# Substitutions in a minibinder against bacterial 30S ribosomal protein S23

Target sequence: MYTDFTQMPVWKKGMDIAVDVFFISNSLPRKEDYALTSQIRRSAESISANISEGFGRAETKDKTMFYKFSRGYETKNHLIYGNLVRYFELEKTQIIIAQIERLIHELNKIIKTLESNLPPTSHP

Starting minibinder, 88 residues: MSIEEFVEEVVEELKELIEDEDYGEAFSKAASLALEQYGDDPSYYLIGVNAFGDAAQDMAKAGSIDADEKLEKIAEHLEKALEEYLSQ

Structure prediction before any mutation:
Amino acid sequence: MYTDFTQMPVWKKGMDIAVDVFFISNSLPRKEDYALTSQIRRSAESISANISEGFGRAETKDKTMFYKFSRGYETKNHLIYGNLVRYFELEKTQIIIAQIERLIHELNKIIKTLESNLPPTSHP
Amino acid sequence: MSIEEFVEEVVEELKELIEDEDYGEAFSKAASLALEQYGDDPSYYLIGVNAFGDAAQDMAKAGSIDADEKLEKIAEHLEKALEEYLSQ
Repeated sequence: MYTDFTQMPVWKKGMDIAVDVFFISNSLPRKEDYALTSQIRRSAESISANISEGFGRAETKDKTMFYKFSRGYETKNHLIYGNLVRYFELEKTQIIIAQIERLIHELNKIIKTLESNLPPTSHP
Repeated sequence: MSIEEFVEEVVEELKELIEDEDYGEAFSKAASLALEQYGDDPSYYLIGVNAFGDAAQDMAKAGSIDADEKLEKIAEHLEKALEEYLSQ
């Protein structure tokens, strides 16, 4: 049980992914400064930001929605695009994608726990 | 086909994924459909990703909304993004 979102392992993993994305995007050409570079960095940073927001929400449905959108799918697809246009080394993107997949797995467990605590919809 | 007609097709293709909350697959589908429709420029994959990402942020902030409302947000962002790119 966590009293602060910075204690959450998934929040820390989201920050680690954002850092890795920062370094992989350093090699992008300057024409991407306001395109892929800014877009992938923003999407990666939003992972931990959405976890923080979900942690702070009082209603379980609000918490689960933020956790569902913190799973890093946008960042994963930005990395896939970077491979498609040959901006990124495949090996480096595979490492980051593997970390995103581990994050998704852990977030799905949190979401499942939260949803299992919701009251039943049918009551006599 | 027009942008509006394409976006309607995307919405139809995403409907079950959004109803089932399969957002990872929905992200990839939106991006792939945009690339398939507009062809020779891989930027359309990125346009699809970013449009869905913008819609996802709106969905998260909106809280508990139904699938039709989620699909409407996706359609709005995708149409806007395609109109901006194709008008340059």

The site is a helical surface of ribosomal protein S23, met mainly by the binder's second and third helices. At one end, binder Tyr23, Ala56, Met59 and Ala60 gather around target Phe69. In the middle, binder Phe27, Val49 and Asn50 cover target Tyr73, Glu74, Asn77, His78 and Gln39. At the other end, binder Pro42, Tyr45 and Leu46 meet target Ile80, Tyr81, Leu84 and Val85.

Every structure and outcome here is computed, and none is measured. Each step modifies the parent sequence, the best design so far, and is compared with it.

## Step 1: Y23W and V49R

Together, Y23W and V49R are predicted to diminish binding sharply. In the parent, binder Tyr23 rests on target Phe69, and binder Val49 on target Asn77 and His78. The variant has no reliable pose. A long, charged arginine may not fit the valine's space, though the bulkier tryptophan could also be responsible.

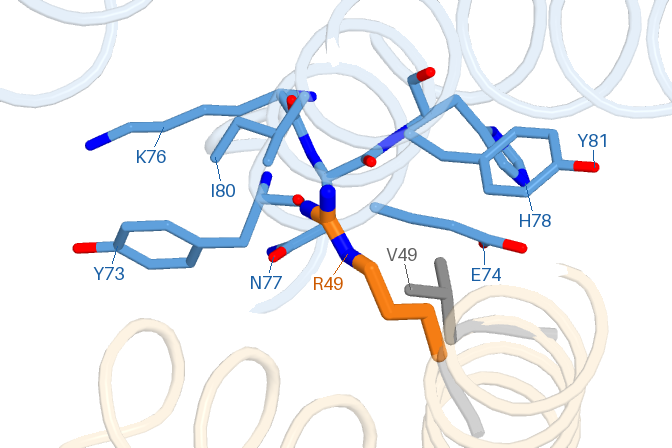
V49R, overlaid on the parent's pose near target Asn77 and His78, with the old side chain gray, the new one orange and target residues blue. Dashes in these pictures mark polar contacts in a single prediction; the discussion ignores those that don't recur across predictions.

## Step 2: L46Y

With L46Y alone, predicted affinity is much lower. Binder Leu46, on helix 3, lies against target Tyr81, and its replacement leaves no dependable model of the complex. A rigid ring with a polar tip probably fits this space less well than leucine does.

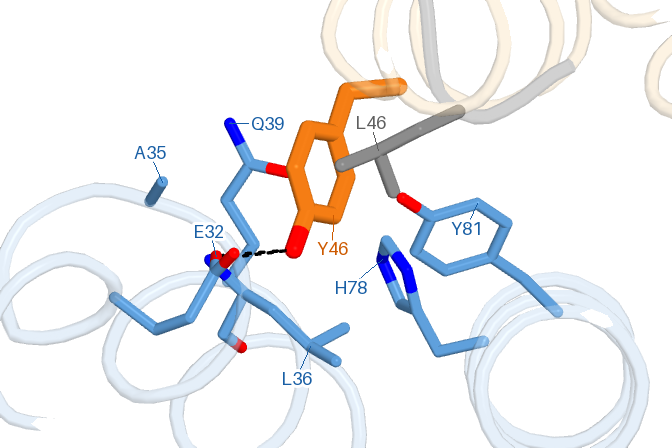
L46Y among target Leu36, Gln39, His78 and Tyr81.

## Step 3: F27P, V49N and N50K

F27P, V49N and N50K bring a large drop in predicted affinity, and the binder's placement becomes uncertain. Binder Phe27 originally covers target Tyr73 and Glu74, while binder Val49 and Asn50 supply central packing and hydrogen bonds to target Gln39 and His78. Proline could distort helix 2, and the other substitutions change polarity and charge at mid-interface. Their effects cannot be separated.

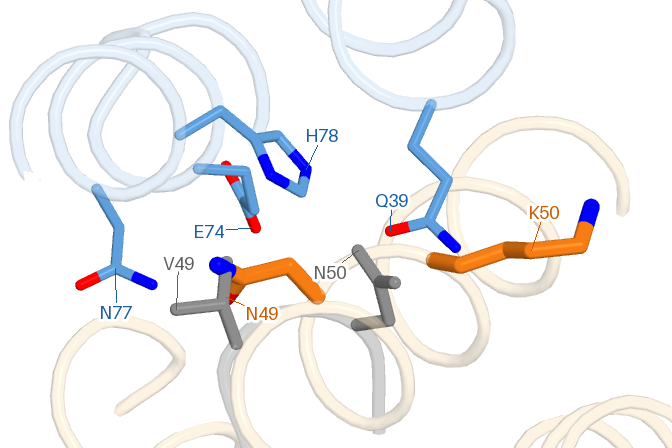
V49N and N50K beside target Gln39, Glu74, Asn77 and His78.

## Step 4: A56Q

A56Q is predicted to boost binding strongly. Binder Ala56, on helix 3, only leans against target Phe69. Glutamine keeps that contact and adds a hydrogen bond to the Phe69 backbone, so its reach and amide group likely explain the gain. Binder Glu21 also settles against target Lys68 and forms a backbone hydrogen bond with target Arg71. The variant becomes the parent sequence.

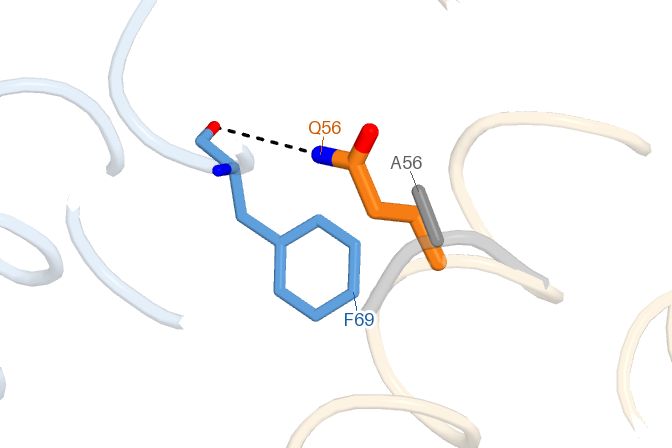
A56Q next to target Phe69.

## Step 5: G24D and E79Q

Predicted affinity is far lower with G24D and E79Q. Binder Gly24, on helix 2, only grazes the target, whereas aspartate touches target Tyr73 and forms a salt bridge with Lys76. Binder position 79 makes no lasting contact either way, and binder Glu21 loses its backbone bond to target Arg71. The contacts do not readily explain so large a decline.

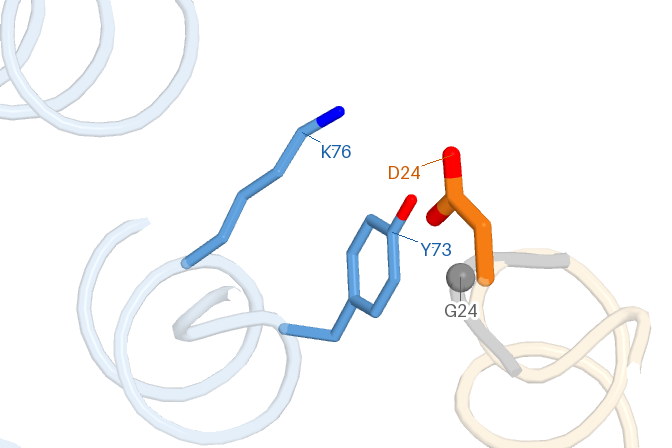
G24D with target Tyr73 and Lys76.

## Step 6: I65T and H77Y

I65T and H77Y leave predicted affinity about the same. Unlike the isoleucine, binder Thr65 reaches target Met65 from its loop, while binder position 77 stays out of steady contact. Binder Glu21 and Ser28 lose their hydrogen bonds, and binder Ala60 parts from target Phe66. The changes may offset one another, and the parent is retained.

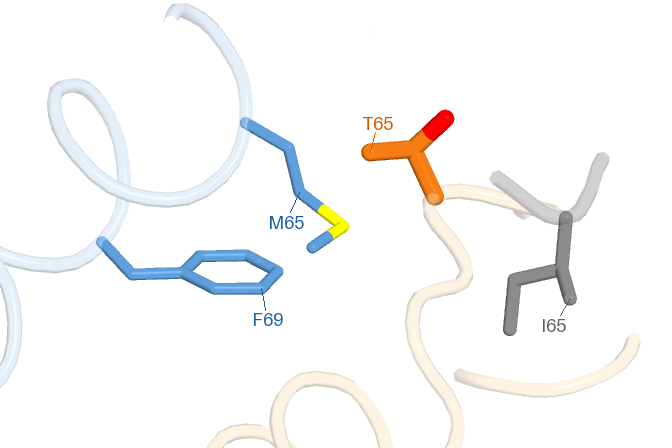
I65T near target Met65 and Phe69.

## Step 7: S43T

S43T has no appreciable effect on predicted binding and is not carried forward. At this helix 3 position, serine and threonine both merely brush target Tyr81, so the extra methyl group apparently adds little. Binder Glu21 again loses its backbone bond to target Arg71, at no evident cost.

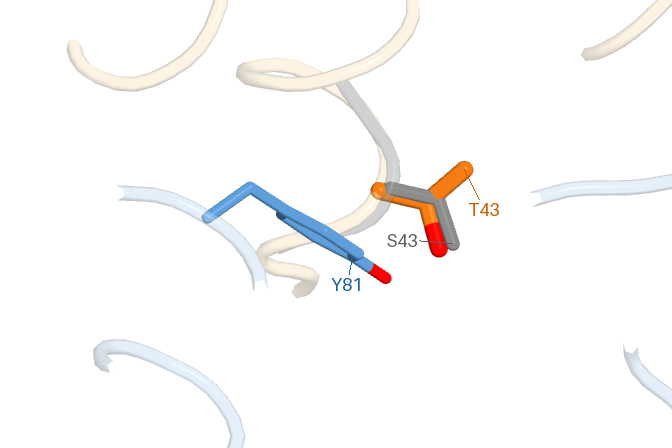
S43T beside target Tyr81.

## Step 8: S28N

Predicted affinity is essentially unchanged by S28N. Binder Ser28, on helix 2, hydrogen-bonds to target Asn77, which the replacement asparagine hardly reaches. That bond therefore seems dispensable. The parent keeps its serine.

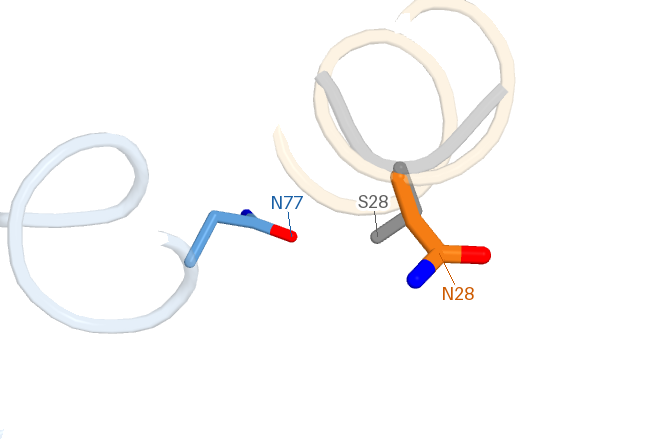
S28N beside target Asn77.

## Step 9: E21D, F27Y and D54E

The combination of E21D, F27Y and D54E is predicted to boost binding. In the binder's loop, Asp21 preserves the salt bridge to target Lys68 and the backbone bond to Arg71, but no longer sits near the like-charged target Glu115. Binder Tyr27 covers target Tyr73 and Glu74 as phenylalanine did, and binder position 54 gives up a faint contact with target Arg42.

Reduced repulsion is a plausible reason, although no substitution is tested alone. All three enter the parent sequence.

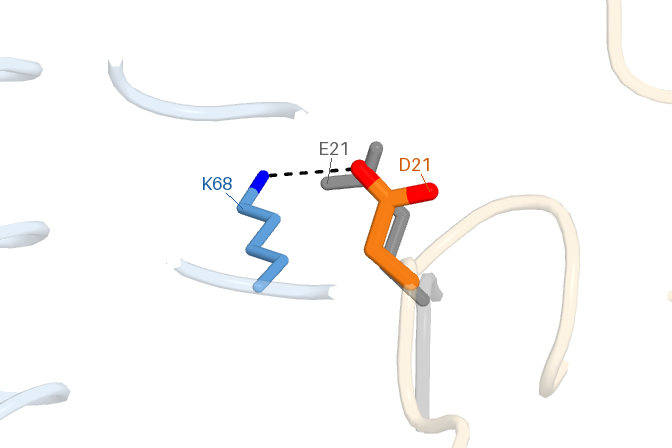
E21D facing target Lys68.

## Step 10: Y45F and Q56R

Y45F with Q56R gives a lower predicted affinity. Binder Phe45 still lies against target Ile80, Tyr81 and Leu84, but without the hydroxyl it touches Asn77 with no hydrogen bond. Binder Arg56 trades the bond to the target's Phe69 backbone for a salt bridge with Glu74. The new charge pair apparently does not make up for the losses.

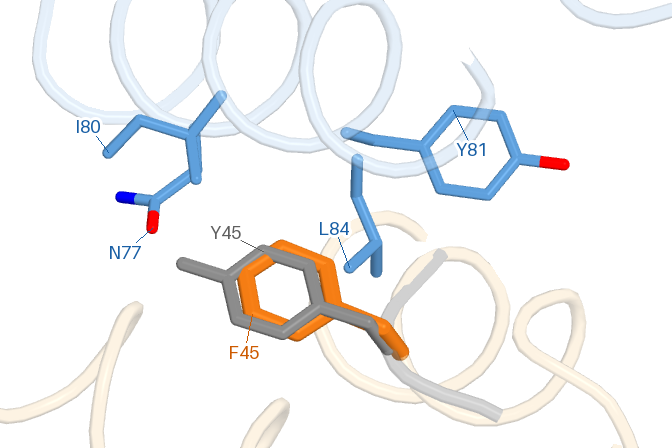
Y45F against target Asn77, Ile80, Tyr81 and Leu84.

## Step 11: L46F and A60F

L46F and A60F are predicted to diminish binding greatly. Binder Phe46 spreads beyond target Tyr81 to Ala35, Leu36, Gln39 and His78. Binder Phe60, on the same helix, leaves target Phe69 for Ala49, Asn50 and Glu53 while touching Phe66.

New polar contacts appear elsewhere, but binder Tyr23 loses target Phe69 and binder Asn50 loses its bond to target Gln39. The larger rings may gain contacts by pushing the binder out of position.

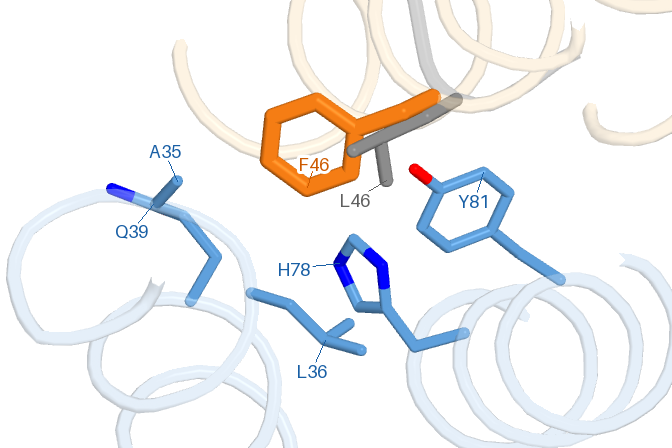
L46F among target Ala35, Leu36, Gln39, His78 and Tyr81.

## Step 12: P42Q and S64D

After P42Q and S64D, predicted affinity is much lower. Binder Pro42, on helix 3, touches target Leu84 and Val85, while glutamine keeps only Val85. In the loop, binder Asp64 turns a glancing contact into a salt bridge with target Lys61. A compact, nonpolar proline may suit that hydrophobic patch better, but either substitution could carry the cost.

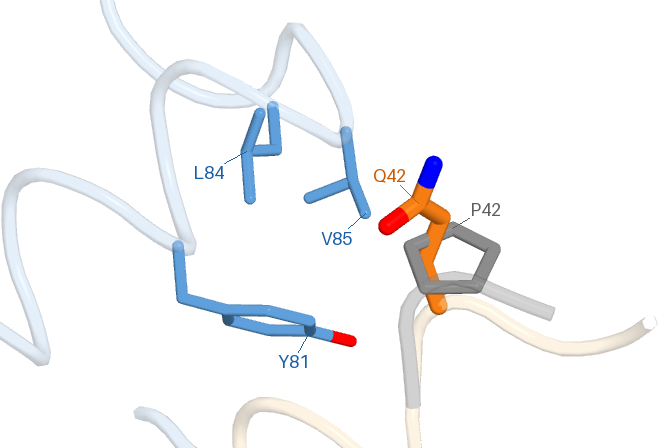
P42Q near target Tyr81, Leu84 and Val85.

## Step 13: P42R and N50S

A steep fall in predicted affinity follows P42R and N50S, and no trustworthy pose emerges. Arginine brings a charge to the binder position facing target Leu84 and Val85. Serine may be too short to reproduce binder Asn50's bonds to target Gln39 and His78. Both are plausible causes.

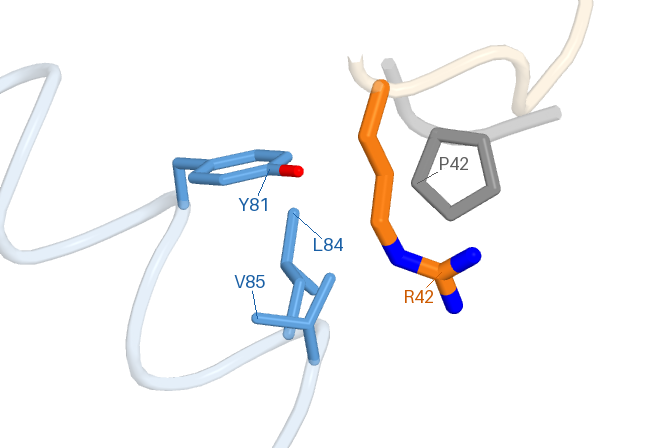
P42R near target Tyr81, Leu84 and Val85.

## Step 14: S43Q and K70M

Predicted affinity is higher with S43Q and K70M. Binder Gln43 is long enough to hydrogen-bond to target Tyr81, which serine and threonine only skimmed. On helix 4, binder Met70 reaches target Phe69, where lysine made no steady contact. Binder Ile65 also closes onto target Met65 and Phe69, and binder Asp21 exchanges its Lys68 salt bridge and Arg71 backbone bond for a salt bridge with target Arg71.

The added hydrogen bond and the fuller nonpolar cover of Phe69 could each contribute. Both substitutions join the parent sequence.

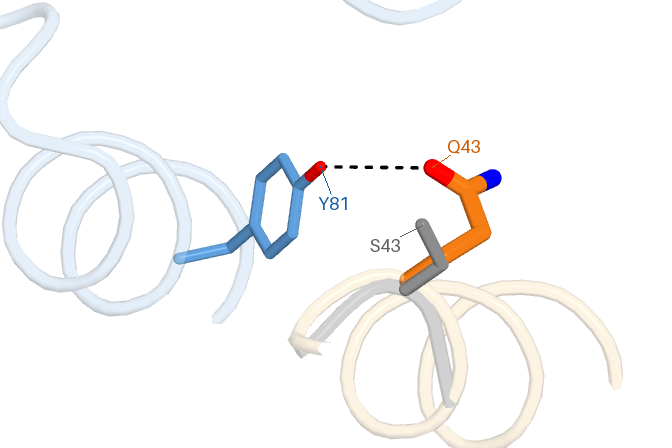
S43Q beside target Tyr81.

## Step 15: Q56F

Q56F is predicted to diminish binding severely. Binder Phe56 still touches target Phe69, but its side chain cannot hydrogen-bond to the backbone. Binder Tyr23 loses Phe69 too, and binder Val49 loses target Glu74, despite new polar contacts with target Lys68 and Arg42. This single substitution suggests that the position needs glutamine's slim shape and amide more than added hydrophobic surface.

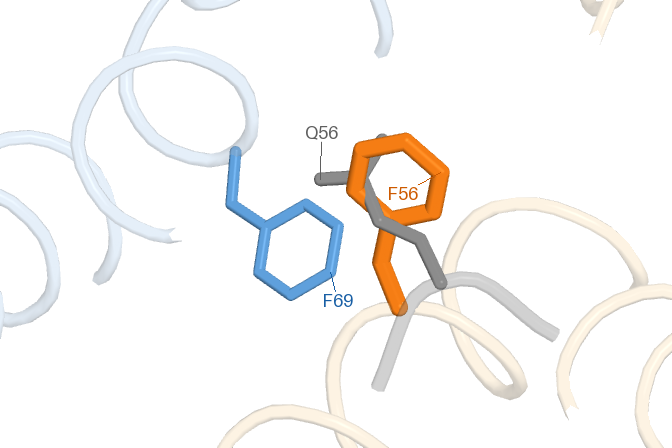
Q56F next to target Phe69.

## Step 16: Y23F, Y27F and A60Y

Y23F, Y27F and A60Y lower predicted affinity substantially. Binder positions 23 and 27 keep their partners without their hydroxyls. Binder Tyr60, however, moves from target Phe69 to Glu53 and Phe66. Binder Gln56 loses its bond to the Phe69 backbone, and binder Ile65 loses its contact with that residue. As in step 11, a ring at position 60 may disrupt this cluster, though it is never tested alone.

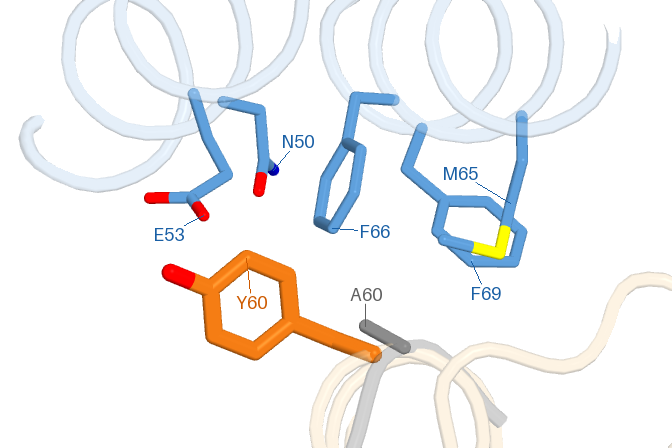
A60Y among target Asn50, Glu53, Met65, Phe66 and Phe69.

## Step 17: G24F, L46F and Q56H

With G24F, L46F and Q56H, predicted affinity is far lower. Binder Phe24 extends over target Tyr73, Lys76 and Ile80, and binder Phe46 leaves target Tyr81 for Ala35, Leu36, Gln39 and His78. Binder His56 touches target Phe69 without the backbone bond. Binder Pro42 and Gln43 also lose target Val85 and Tyr81, respectively. Broader contact again seems a poor exchange for the parent's fit, with no single cause isolated.

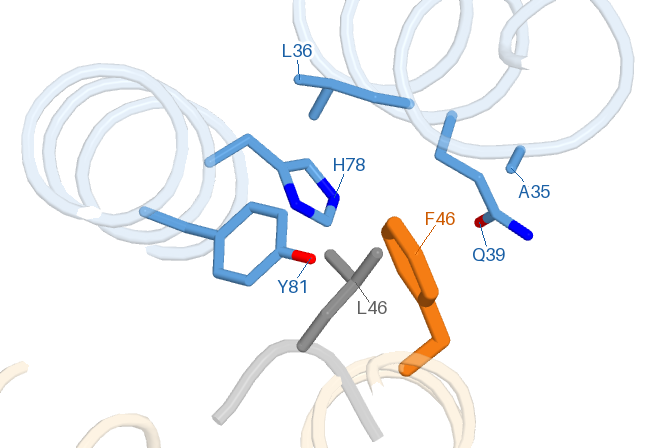
L46F with target Ala35, Leu36, Gln39, His78 and Tyr81.

## Step 18: D21Q and Q56A

D21Q and Q56A together are predicted to diminish binding markedly. Neutral binder Gln21 hydrogen-bonds to target Lys68 but lacks aspartate's salt bridge with Arg71. Binder Ala56 touches target Phe69 without bonding to its backbone, and binder Ile65 slips off that residue. Undoing step 4 probably accounts for much of the decline, though the missing charge may add to it.

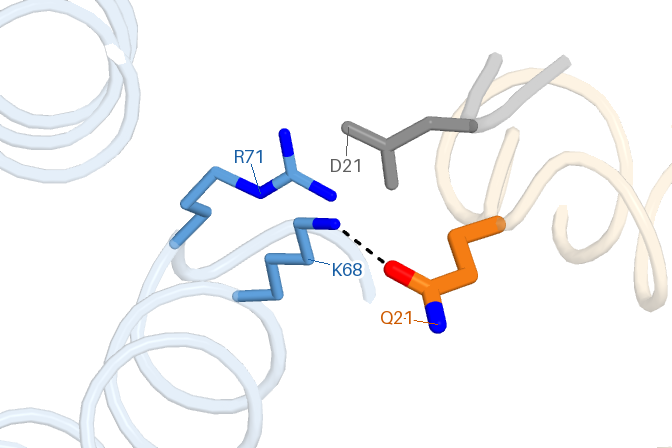
D21Q near target Lys68 and Arg71.

## The resulting design

The best design is the parent sequence from step 14, carrying E21D, F27Y, S43Q, D54E, A56Q and K70M. Its interface is modelled with confidence, and its predicted affinity is much higher than that of the starting binder.

Final sequence: MSIEEFVEEVVEELKELIEDDDYGEAYSKAASLALEQYGDDPQYYLIGVNAFGEAQQDMAKAGSIDADEMLEKIAEHLEKALEEYLSQ

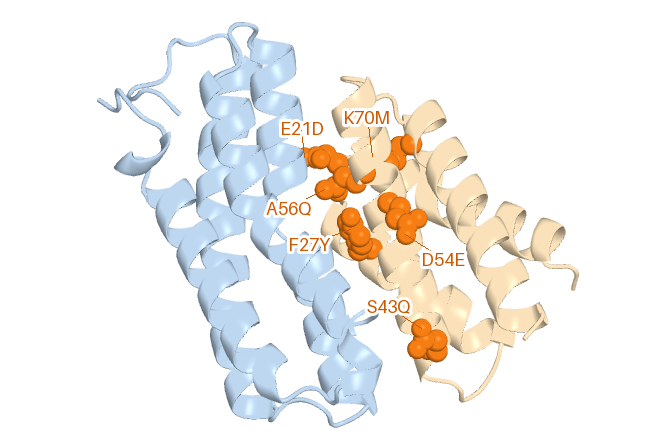
The whole final complex, with the target pale blue, the binder pale orange and side chains that differ from the start as orange spheres.

## What the predictions favor

At target Phe69, the predictions favor nonpolar cover combined with a hydrogen bond to the backbone. Glutamine at binder position 56 provides that bond and is the best-supported choice. Tyr23, Met59, a small Ala60, Ile65 and Met70 complete the cluster. Nearby, a short acidic residue at binder position 21 appears to suit target Lys68 and Arg71 while avoiding Glu115.

In the middle, the favored binder has an aromatic residue at 27 against target Tyr73 and Glu74, a compact Val49, and Asn50 bonding to target Gln39 and His78. At the far end, binder Pro42 and Leu46 meet target Val85 and Tyr81, Tyr45 combines hydrophobic contact with a bond to target Asn77, and Gln43 bonds to target Tyr81. Most of these preferences rest on combined substitutions and are less certain.

The predictions disfavor aromatic rings at binder positions 46 and 56 and, more tentatively, rings at 60, larger residues at 24 and polar replacements at 42 or 49. Extra contacts and salt bridges are not enough in themselves: the favored designs add interactions while preserving the fit around target Phe69 and Tyr81.